# Tuning an antibody against a Pseudomonas DUF3077 protein

The target is a DUF3077 domain-containing protein from Pseudomonas: MKKIVPDPPTDQPTFYVLTTPPLTREQAIARATSLMHRLSKAGEEYLKAETDEEIIFALDTLEILNEVLGGLISHIKRLESAS

The starting antibody Fv, numbered sequentially along each chain: VH: DVQLQESGPSLVKPSQTLSLTCSVTGDKRPTDNYSWIRKFPGNRLEYMGFVTRFGVSGYNPSLKSRISITRDTSKNQYYLDLNSVTTEDTATYYCANYPYTYWGQGTLVTVSA VL: DIVLTQSPATLSVTPGNSVSLSCRASQSIFIDLHWYQQKSHESPRLLIKYLDYSLSGIPSRFSGSGSGTDFTLSINSVETEDFGMYFCQQGSLMTRTFGGGTKLEIK

Predicted starting complex, target first:
Amino acid sequence: MKKIVPDPPTDQPTFYVLTTPPLTREQAIARATSLMHRLSKAGEEYLKAETDEEIIFALDTLEILNEVLGGLISHIKRLESAS
Amino acid sequence: DVQLQESGPSLVKPSQTLSLTCSVTGDKRPTDNYSWIRKFPGNRLEYMGFVTRFGVSGYNPSLKSRISITRDTSKNQYYLDLNSVTTEDTATYYCANYPYTYWGQGTLVTVSA
Amino acid sequence: DIVLTQSPATLSVTPGNSVSLSCRASQSIFIDLHWYQQKSHESPRLLIKYLDYSLSGIPSRFSGSGSGTDFTLSINSVETEDFGMYFCQQGSLMTRTFGGGTKLEIK
């Protein structure tokens, strides 16, 4: 069983990549690309938002996606050090 | 740790308003948003709506005409009002924070004459 | 409205074996698919957001995959504590919806 070791706990939950088997470098890059595209769309949603509901949805999406990106970057760093 | 607890009546008559309270305790960042979700007999989950840390509420369109979700920041409590209930509103009601990492235990509400 | 269809409705498995649970969306939701577990007499808990990003403390035997309309939750070497209901949930639109669930039970 393989698990990415999370950072020390904060008062908020953290997200990270768990896969079995671990993502390859190519798979990790593909997921990073998809994640960055989704972040860009959330940014566009925020800029275009006209209602409070739309603004909050976009901001919450950005917050969660940013946290997920941090977990993905940690995984990529681990892959780059494994050789 | 954050704990959520739902409270309110377990039996409500048809055409009345169902009123529930979510009480939040423990060390909590004031940045959380809160939602109400219900589980019908037969295990179907339905997202009902939310209230944000900014006091903005949003609702499932299927419930929009009869739902209200509000907060009292001083009491750290979040409220659900569902008007004009029918037997089809019988369900277990949960409150949860966004992104749904902490859930209350749920409270069963039966709508029956 | 986006409809999420989960299959099978019930999945019987002997502990130690691996399973896959399917969730299909009526229209593309890109990567905005999330998974929840609900054991008997417990509240739902979040397992995975955005396909395969797990909350801290979720066992690594859980993983997700898919994109667009066809999504899978995989459980590698099922343990006895894994039995219960599994729900997918889409969050790509403000109208959030849950799938009908898959019951994972002991064979």
């Amino acid at each position: 069983m393989k698990k990415i070791v999370p950072d020390p706990p904060t008062d908020q939950p953290t997200f990270y990549v768990l896969t079995t088997p671990p993502l390859t470098r190519e798979q990790a890059i593909a997921r990073a690309t998809s994640l960055m595209h989704r972040l860009s769309k959330a940014g566009e949603e925020y800029l275009k938002a006209e209602t409070d509901e739309e603004i909050i949805f976009a901001l919450d999406t950005l917050e969660i996606l940013n946290e997920v990106l941090g977990g993905l970057i940690s995984h990529i760093k681990r892959l780059e050090s494994a050789s | 740790d954050v704990q959520l607890q739902e409270s309110g009546p377990s039996l409500v008559k048809p055409s009345q308003t169902l009123s529930l309270t979510c009480s939040v305790t423990g060390d909590k960042r004031p940045t959380d948003n809160y939602s109400w979700i219900r589980k019908f007999p037969g295990n179907r989950l339905e997202y009902m709506g939310f209230v944000t840390r900014f006091g903005v509420s949003g609702y499932n369109p299927s419930l929009k005409s009869r739902i209200s979700i509000t907060r009292d920041t001083s009491k750290n409590q979040y409220y659900l009002d569902l008007n004009s209930v029918t037997t089809e509103d019988t369900a277990t009601y949960y409150c949860a924070n966004y992104p749904y990492t902490y859930w209350g235990q749920g409270t069963l509400v039966t709508v029956s004459a | 409205d986006i409809v999420l269809t989960q299959s099978p409705a019930t999945l019987s498995v002997t502990p130690g074996n691996s399973v896959s649970l399917s969730c299909r969306a009526s229209q593309s939701i890109f990567i905005d698919l999330h998974w929840y577990q609900q054991k008997s007499h417990e509240s739902p808990r979040l397992l995975i957001k955005y396909l395969d990003y797990s909350l801290s403390g979720i066992p690594s035997r859980f993983s997700g995959s898919g994109s667009g309309t066809d999504f899978t939750l995989s459980i590698n070497s099922v343990e006895t504590e894994d039995f219960g209901m599994y729900f997918c949930q889409q969050g790509s639109l403000m109208t959030r919806t849950f799938g009908g669930g898959t019951k994972l039970e002991i064979k």

All structures and changes in binding here are computed predictions, not measurements.

## 1. Light-chain 55 and 91

Light-chain Leu55, in CDR-L2, rests on target Pro13 and Phe15, while Gly91, in CDR-L3, grazes Phe57. What follows from Leu55 to Met with Gly91 to Ser?

Prediction: The mutant ranks better and becomes the running best. The antibody shifts, Met55 meets target Tyr16, and Ser91 brushes Arg38 and Phe57. Neither mutation can be credited alone.

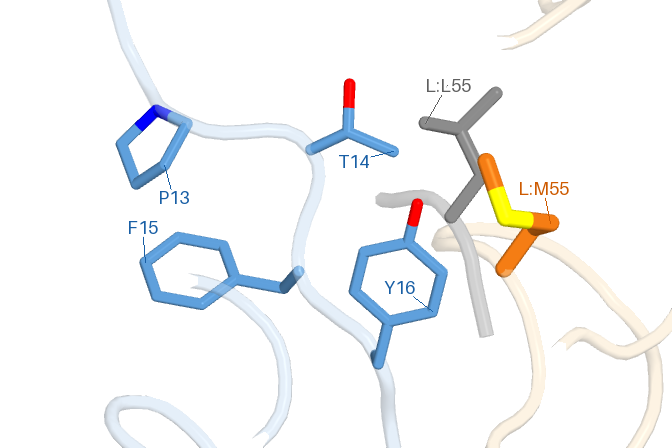
Light-chain Leu55 to Met near target Pro13, Phe15 and Tyr16, with the old side chain gray, the new orange and target residues blue. The close-ups each come from a single predicted structure, whose polar contacts are dashed; some don't hold up in repeat predictions, and the text doesn't count them.

## 2. Heavy-chain 59, light-chain 53

Heavy-chain Tyr59 skims target Glu53; light-chain Tyr53 lies against Leu18, Leu35, Val68 and Leu72. How do Tyr59 to Trp and Tyr53 to Arg fare?

Prediction: Predicted affinity falls sharply, and no reliable binding arrangement emerges. Charged arginine probably suits that hydrophobic patch poorly, though tryptophan may share the blame.

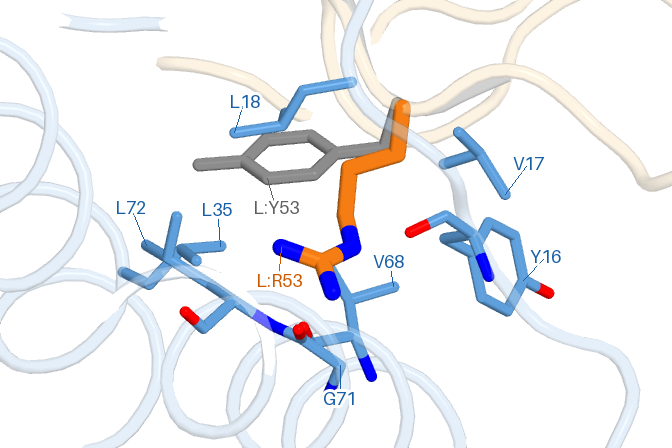
Light-chain Tyr53 to Arg, overlaid on the earlier pose, near target Leu18, Leu35, Val68 and Leu72.

## 3. Light-chain 52

Light-chain Asp52 forms a salt bridge with target Arg31. What does Asp52 to Ser do?

Prediction: It is predicted to boost binding and is kept. Ser52 hydrogen-bonds with target Thr19, including backbone to backbone. A small, neutral residue may let CDR-L2 settle against this target loop.

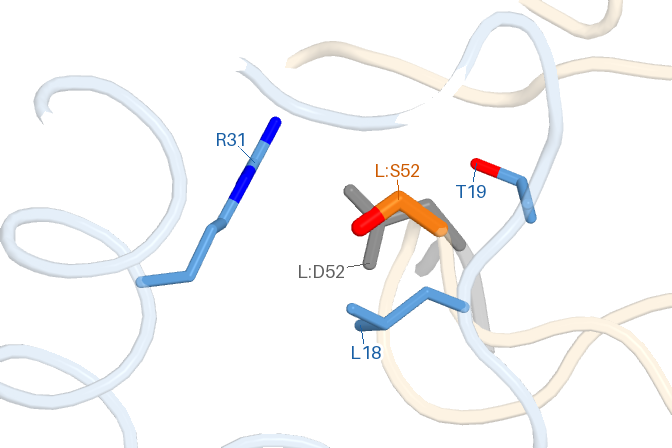
Light-chain Asp52 to Ser near target Thr19 and Arg31.

## 4. Heavy-chain 58

Heavy-chain Gly58, in CDR-H2, just reaches target Glu53. How does Gly58 to Arg compare?

Prediction: It ranks far worse, without a dependable pose. Despite the nearby opposite charge, there may be no room for a long side chain.

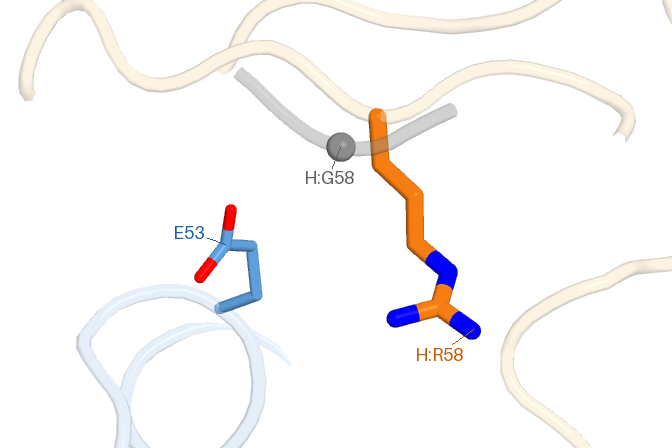
Heavy-chain Gly58 to Arg beside target Glu53.

## 5. Heavy-chain 31, light-chain 96

Heavy-chain Thr31 has no consistent target contact; light-chain Arg96 leans on target Phe57. What about Thr31 to Lys with Arg96 to Leu?

Prediction: Predicted affinity holds about level, and the running best stays. Lys31 finds no partner and Leu96 only grazes Phe57, suggesting that arginine's contact is dispensable.

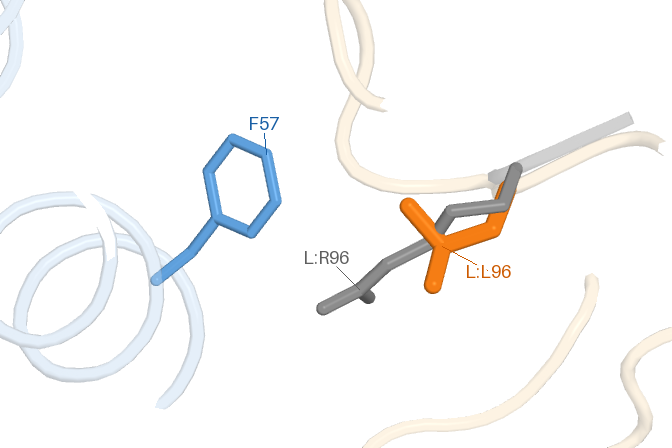
Light-chain Arg96 to Leu beside target Phe57.

## 6. Position 54 in both chains

Heavy-chain Phe54 currently has no stable contact, while light-chain Ser54 shares a backbone hydrogen bond with target Val17. What comes of Phe54 to Gly and Ser54 to Leu?

Prediction: Predicted affinity rises, and both are carried forward. Gly54 stays clear of the target; Leu54 keeps the bond and also nestles against Val17. That hydrophobic contact may help, though neither mutation is tested alone.

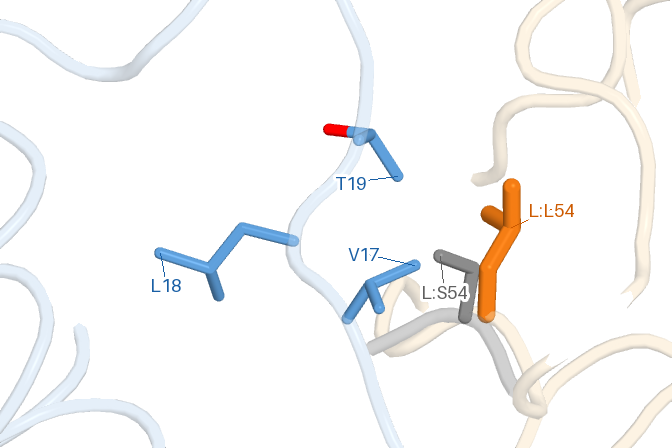
Light-chain Ser54 to Leu near target Val17, Leu18 and Thr19.

## 7. Heavy-chain 31

Heavy-chain Thr31, in CDR-H1, still lacks a lasting contact. Does Thr31 to His matter?

Prediction: The ranking hardly moves, so threonine stays. His31 also finds no partner. Light-chain Leu54 switches its backbone bond from target Val17 to Tyr16, with no evident benefit.

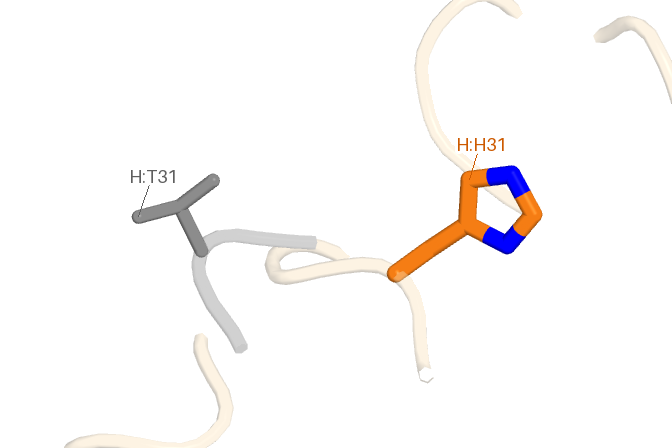
Heavy-chain Thr31 to His, with the old binder overlaid on the new pose and no target residue close enough to draw.

## 8. Heavy-chain 58, light-chain 54

Heavy-chain Gly58 borders target Glu53, and light-chain Leu54 holds Val17. What happens with Gly58 to Arg plus Leu54 to Met?

Prediction: The pair ranks far worse and yields no trustworthy pose. Arg58 did the same alone, so little can be learned about methionine.

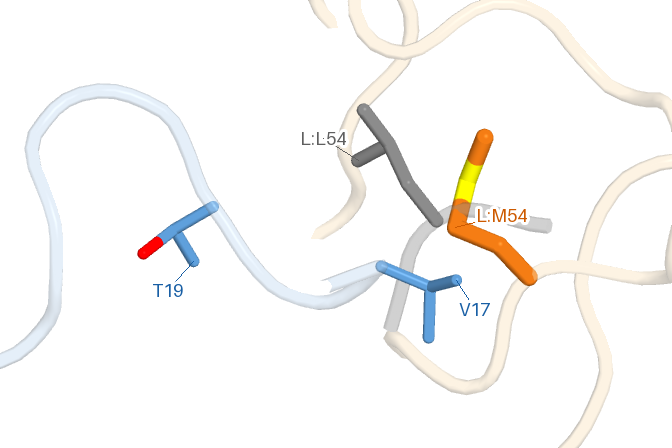
Light-chain Leu54 to Met near target Val17 and Thr19.

## 9. Heavy-chain 52, light-chain 49

Heavy-chain Thr52 touches target Ile56, and light-chain framework Lys49 touches Tyr16. How do Thr52 to His and Lys49 to Arg compare?

Prediction: The mutant ranks about the same and is set aside. His52 keeps Ile56, while Arg49 moves to Ile64, apparently exchanging comparable contacts.

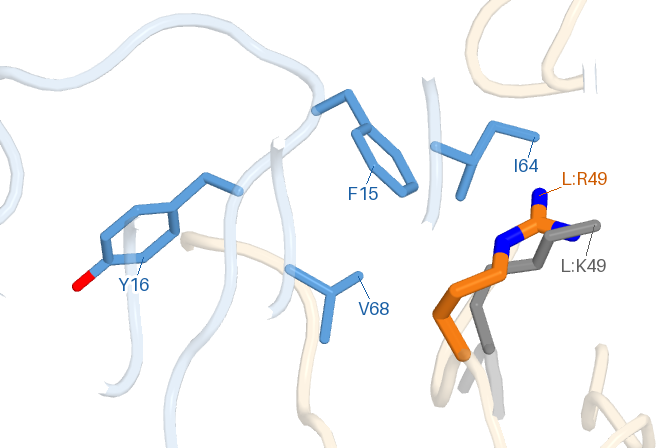
Light-chain Lys49 to Arg near target Phe15, Tyr16 and Ile64.

## 10. Heavy-chain 27, light-chain 91

Heavy-chain Asp27 makes no steady contact; light-chain Ser91 brushes target Arg38 and Phe57. What is the effect of Asp27 to Thr with Ser91 to Asp?

Prediction: The pair is predicted to diminish binding. Thr27 gains no contact, and Asp91 grazes only Phe57, forming no salt bridge with Arg38. An unpaired charge may be costly here, though the mutations are not separated.

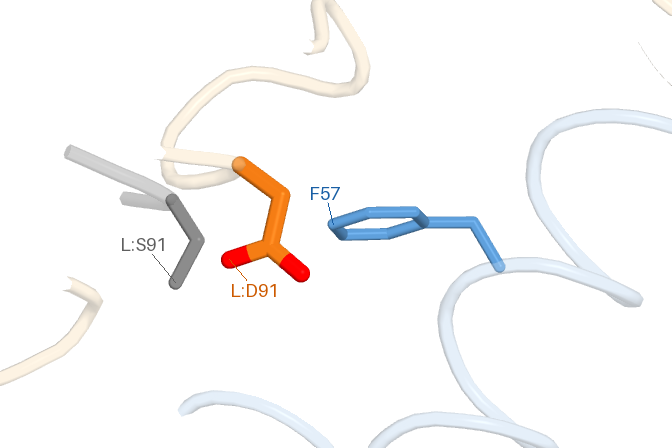
Light-chain Ser91 to Asp beside target Phe57.

## 11. Heavy-chain 58, light-chain 91

Heavy-chain Gly58 skims target Glu53, and light-chain Ser91 skims Arg38 and Phe57. Where do Gly58 to Glu and Ser91 to Ile lead?

Prediction: Predicted affinity falls steeply. The antibody shifts, Glu58 presses against target Glu53, Ile91 barely reaches Phe57, and light-chain Ile31 loses Ser34 and Leu35. With both charges now faring badly at 58, crowding is plausible, though Ile91 may contribute.

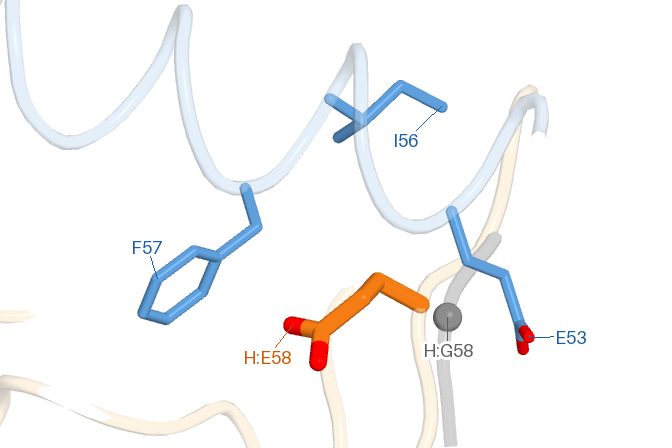
Heavy-chain Gly58 to Glu near target Glu53, Ile56 and Phe57, with the old binder overlaid on the new pose.

## 12. Heavy-chain 98

Heavy-chain Tyr98, in CDR-H3, lies across target Asp60 and Ile64. What does Tyr98 to Phe change?

Prediction: Modelled binding is essentially unchanged, and tyrosine stays. Phe98 keeps both contacts, so the hydroxyl appears unnecessary.

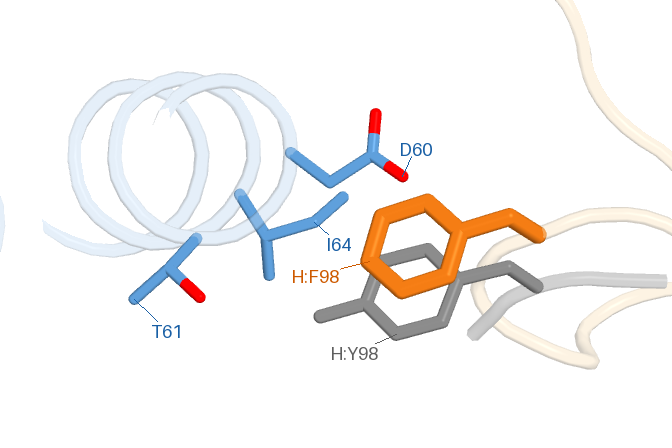
Heavy-chain Tyr98 to Phe near target Asp60, Thr61 and Ile64.

## 13. Heavy-chain 58, light-chain 94

Heavy-chain Gly58 adjoins target Glu53, while light-chain Met94 fits against Glu53, Glu54 and Phe57. How does Gly58 to Lys fare with Met94 to Phe?

Prediction: The mutant ranks far worse, and its placement is uncertain. Another long side chain at 58 is the likely cause, although rigid phenylalanine might also fit less well than flexible methionine.

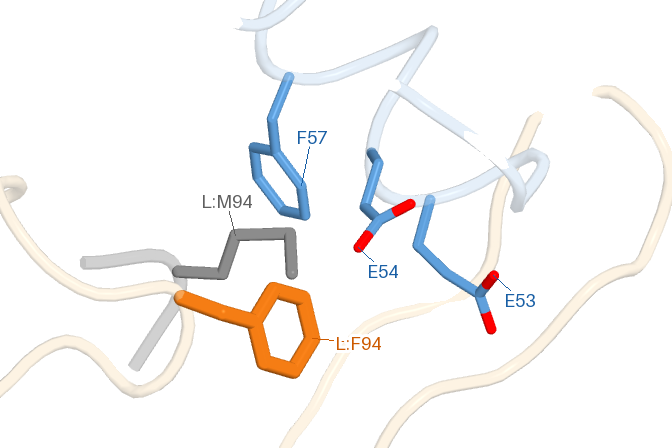
Light-chain Met94 to Phe near target Glu53, Glu54 and Phe57.

## 14. Light-chain 55

Light-chain Met55 contacts target Phe15 and Tyr16. What happens when Met55 to Leu restores the starting residue?

Prediction: Predicted affinity rises, making this the running best. Leu55 rests on Phe15, while light-chain Leu54 takes over Tyr16 with packing and a backbone bond. The first mutant's gain may therefore have come from Ser91, although the surroundings have since changed.

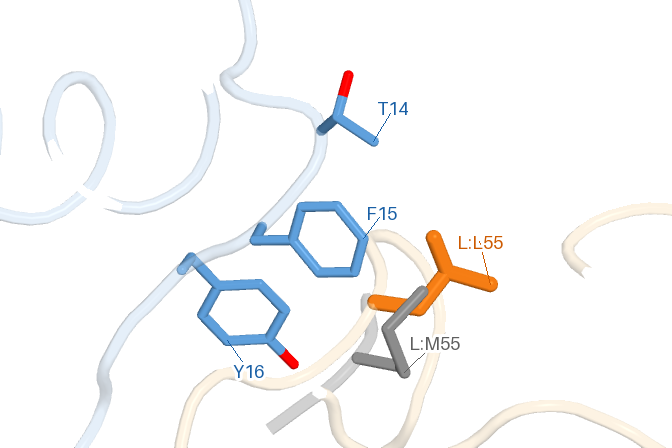
Light-chain Met55 to Leu near target Thr14, Phe15 and Tyr16.

## 15. Light-chain 50

Light-chain Tyr50, in CDR-L2, covers target Ile64 and Leu65. What does Tyr50 to Gly bring?

Prediction: It is predicted to diminish binding greatly. Gly50 only grazes Val68, the antibody shifts, and CDR-L1 loses contacts with target His37 and Arg38. The ring probably fills a hydrophobic space that steadies the wider interface.

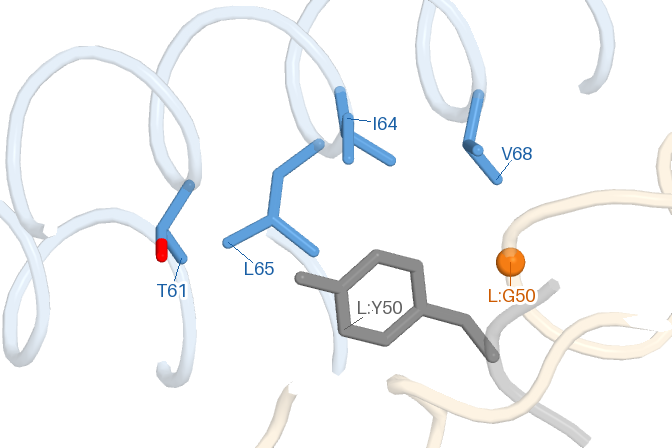
Light-chain Tyr50 to Gly near target Ile64, Leu65 and Val68.

## 16. Heavy-chain 56

Heavy-chain Val56, in CDR-H2, touches target Asp52 and Ile56. How does Val56 to Thr rank?

Prediction: About level, so valine stays. The similarly shaped threonine keeps both contacts, suggesting that some polarity is tolerated.

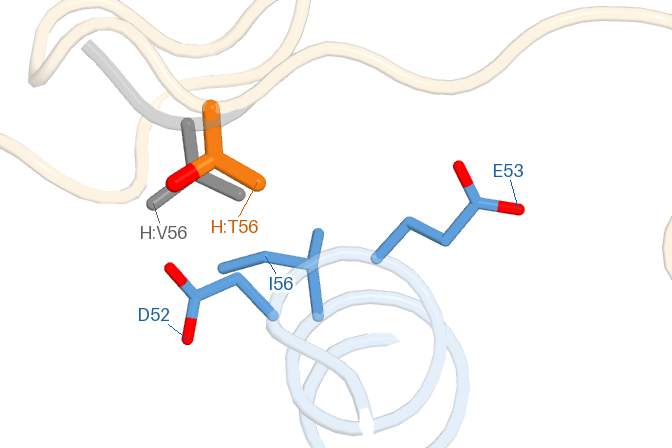
Heavy-chain Val56 to Thr near target Asp52, Glu53 and Ile56.

## What this target wants

The best design, from mutant 14, ranks far better than the start and has a confidently predicted interface. It carries heavy-chain Phe54 to Gly and light-chain Asp52 to Ser, Ser54 to Leu and Gly91 to Ser.

Its sequence: VH: DVQLQESGPSLVKPSQTLSLTCSVTGDKRPTDNYSWIRKFPGNRLEYMGFVTRGGVSGYNPSLKSRISITRDTSKNQYYLDLNSVTTEDTATYYCANYPYTYWGQGTLVTVSA VL: DIVLTQSPATLSVTPGNSVSLSCRASQSIFIDLHWYQQKSHESPRLLIKYLSYLLSGIPSRFSGSGSGTDFTLSINSVETEDFGMYFCQQSSLMTRTFGGGTKLEIK

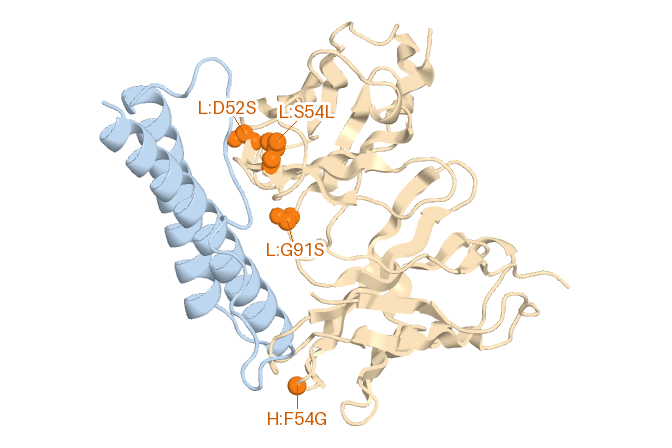
The final complex, with the target pale blue, the binder pale orange and side chains that differ from the start as orange spheres.

The predictions favor large, uncharged side chains on the target's hydrophobic surface: light-chain Tyr50 on Ile64 and Leu65, Tyr53 on Val17, Leu35 and Val68, and heavy-chain tyrosine or phenylalanine at 98 on Asp60 and Ile64.

Along the target loop from Thr14 to Tyr16, they favor backbone hydrogen bonds from CDR-L2, flanked by leucines at light-chain 54 and 55. Small, neutral serine suits light-chain 52, where it finally hydrogen-bonds to target Arg31, and appears to suit 91.

The model also retains salt bridges from light-chain Asp32 to target Arg38 and from heavy-chain Arg29 to Glu63, though neither is tested by mutation.

Above all, the predictions argue against long, charged replacements for heavy-chain Gly58 and against stripping the ring from light-chain Tyr50. Less certainly, they disfavor arginine at light-chain 53 and aspartate or isoleucine at 91.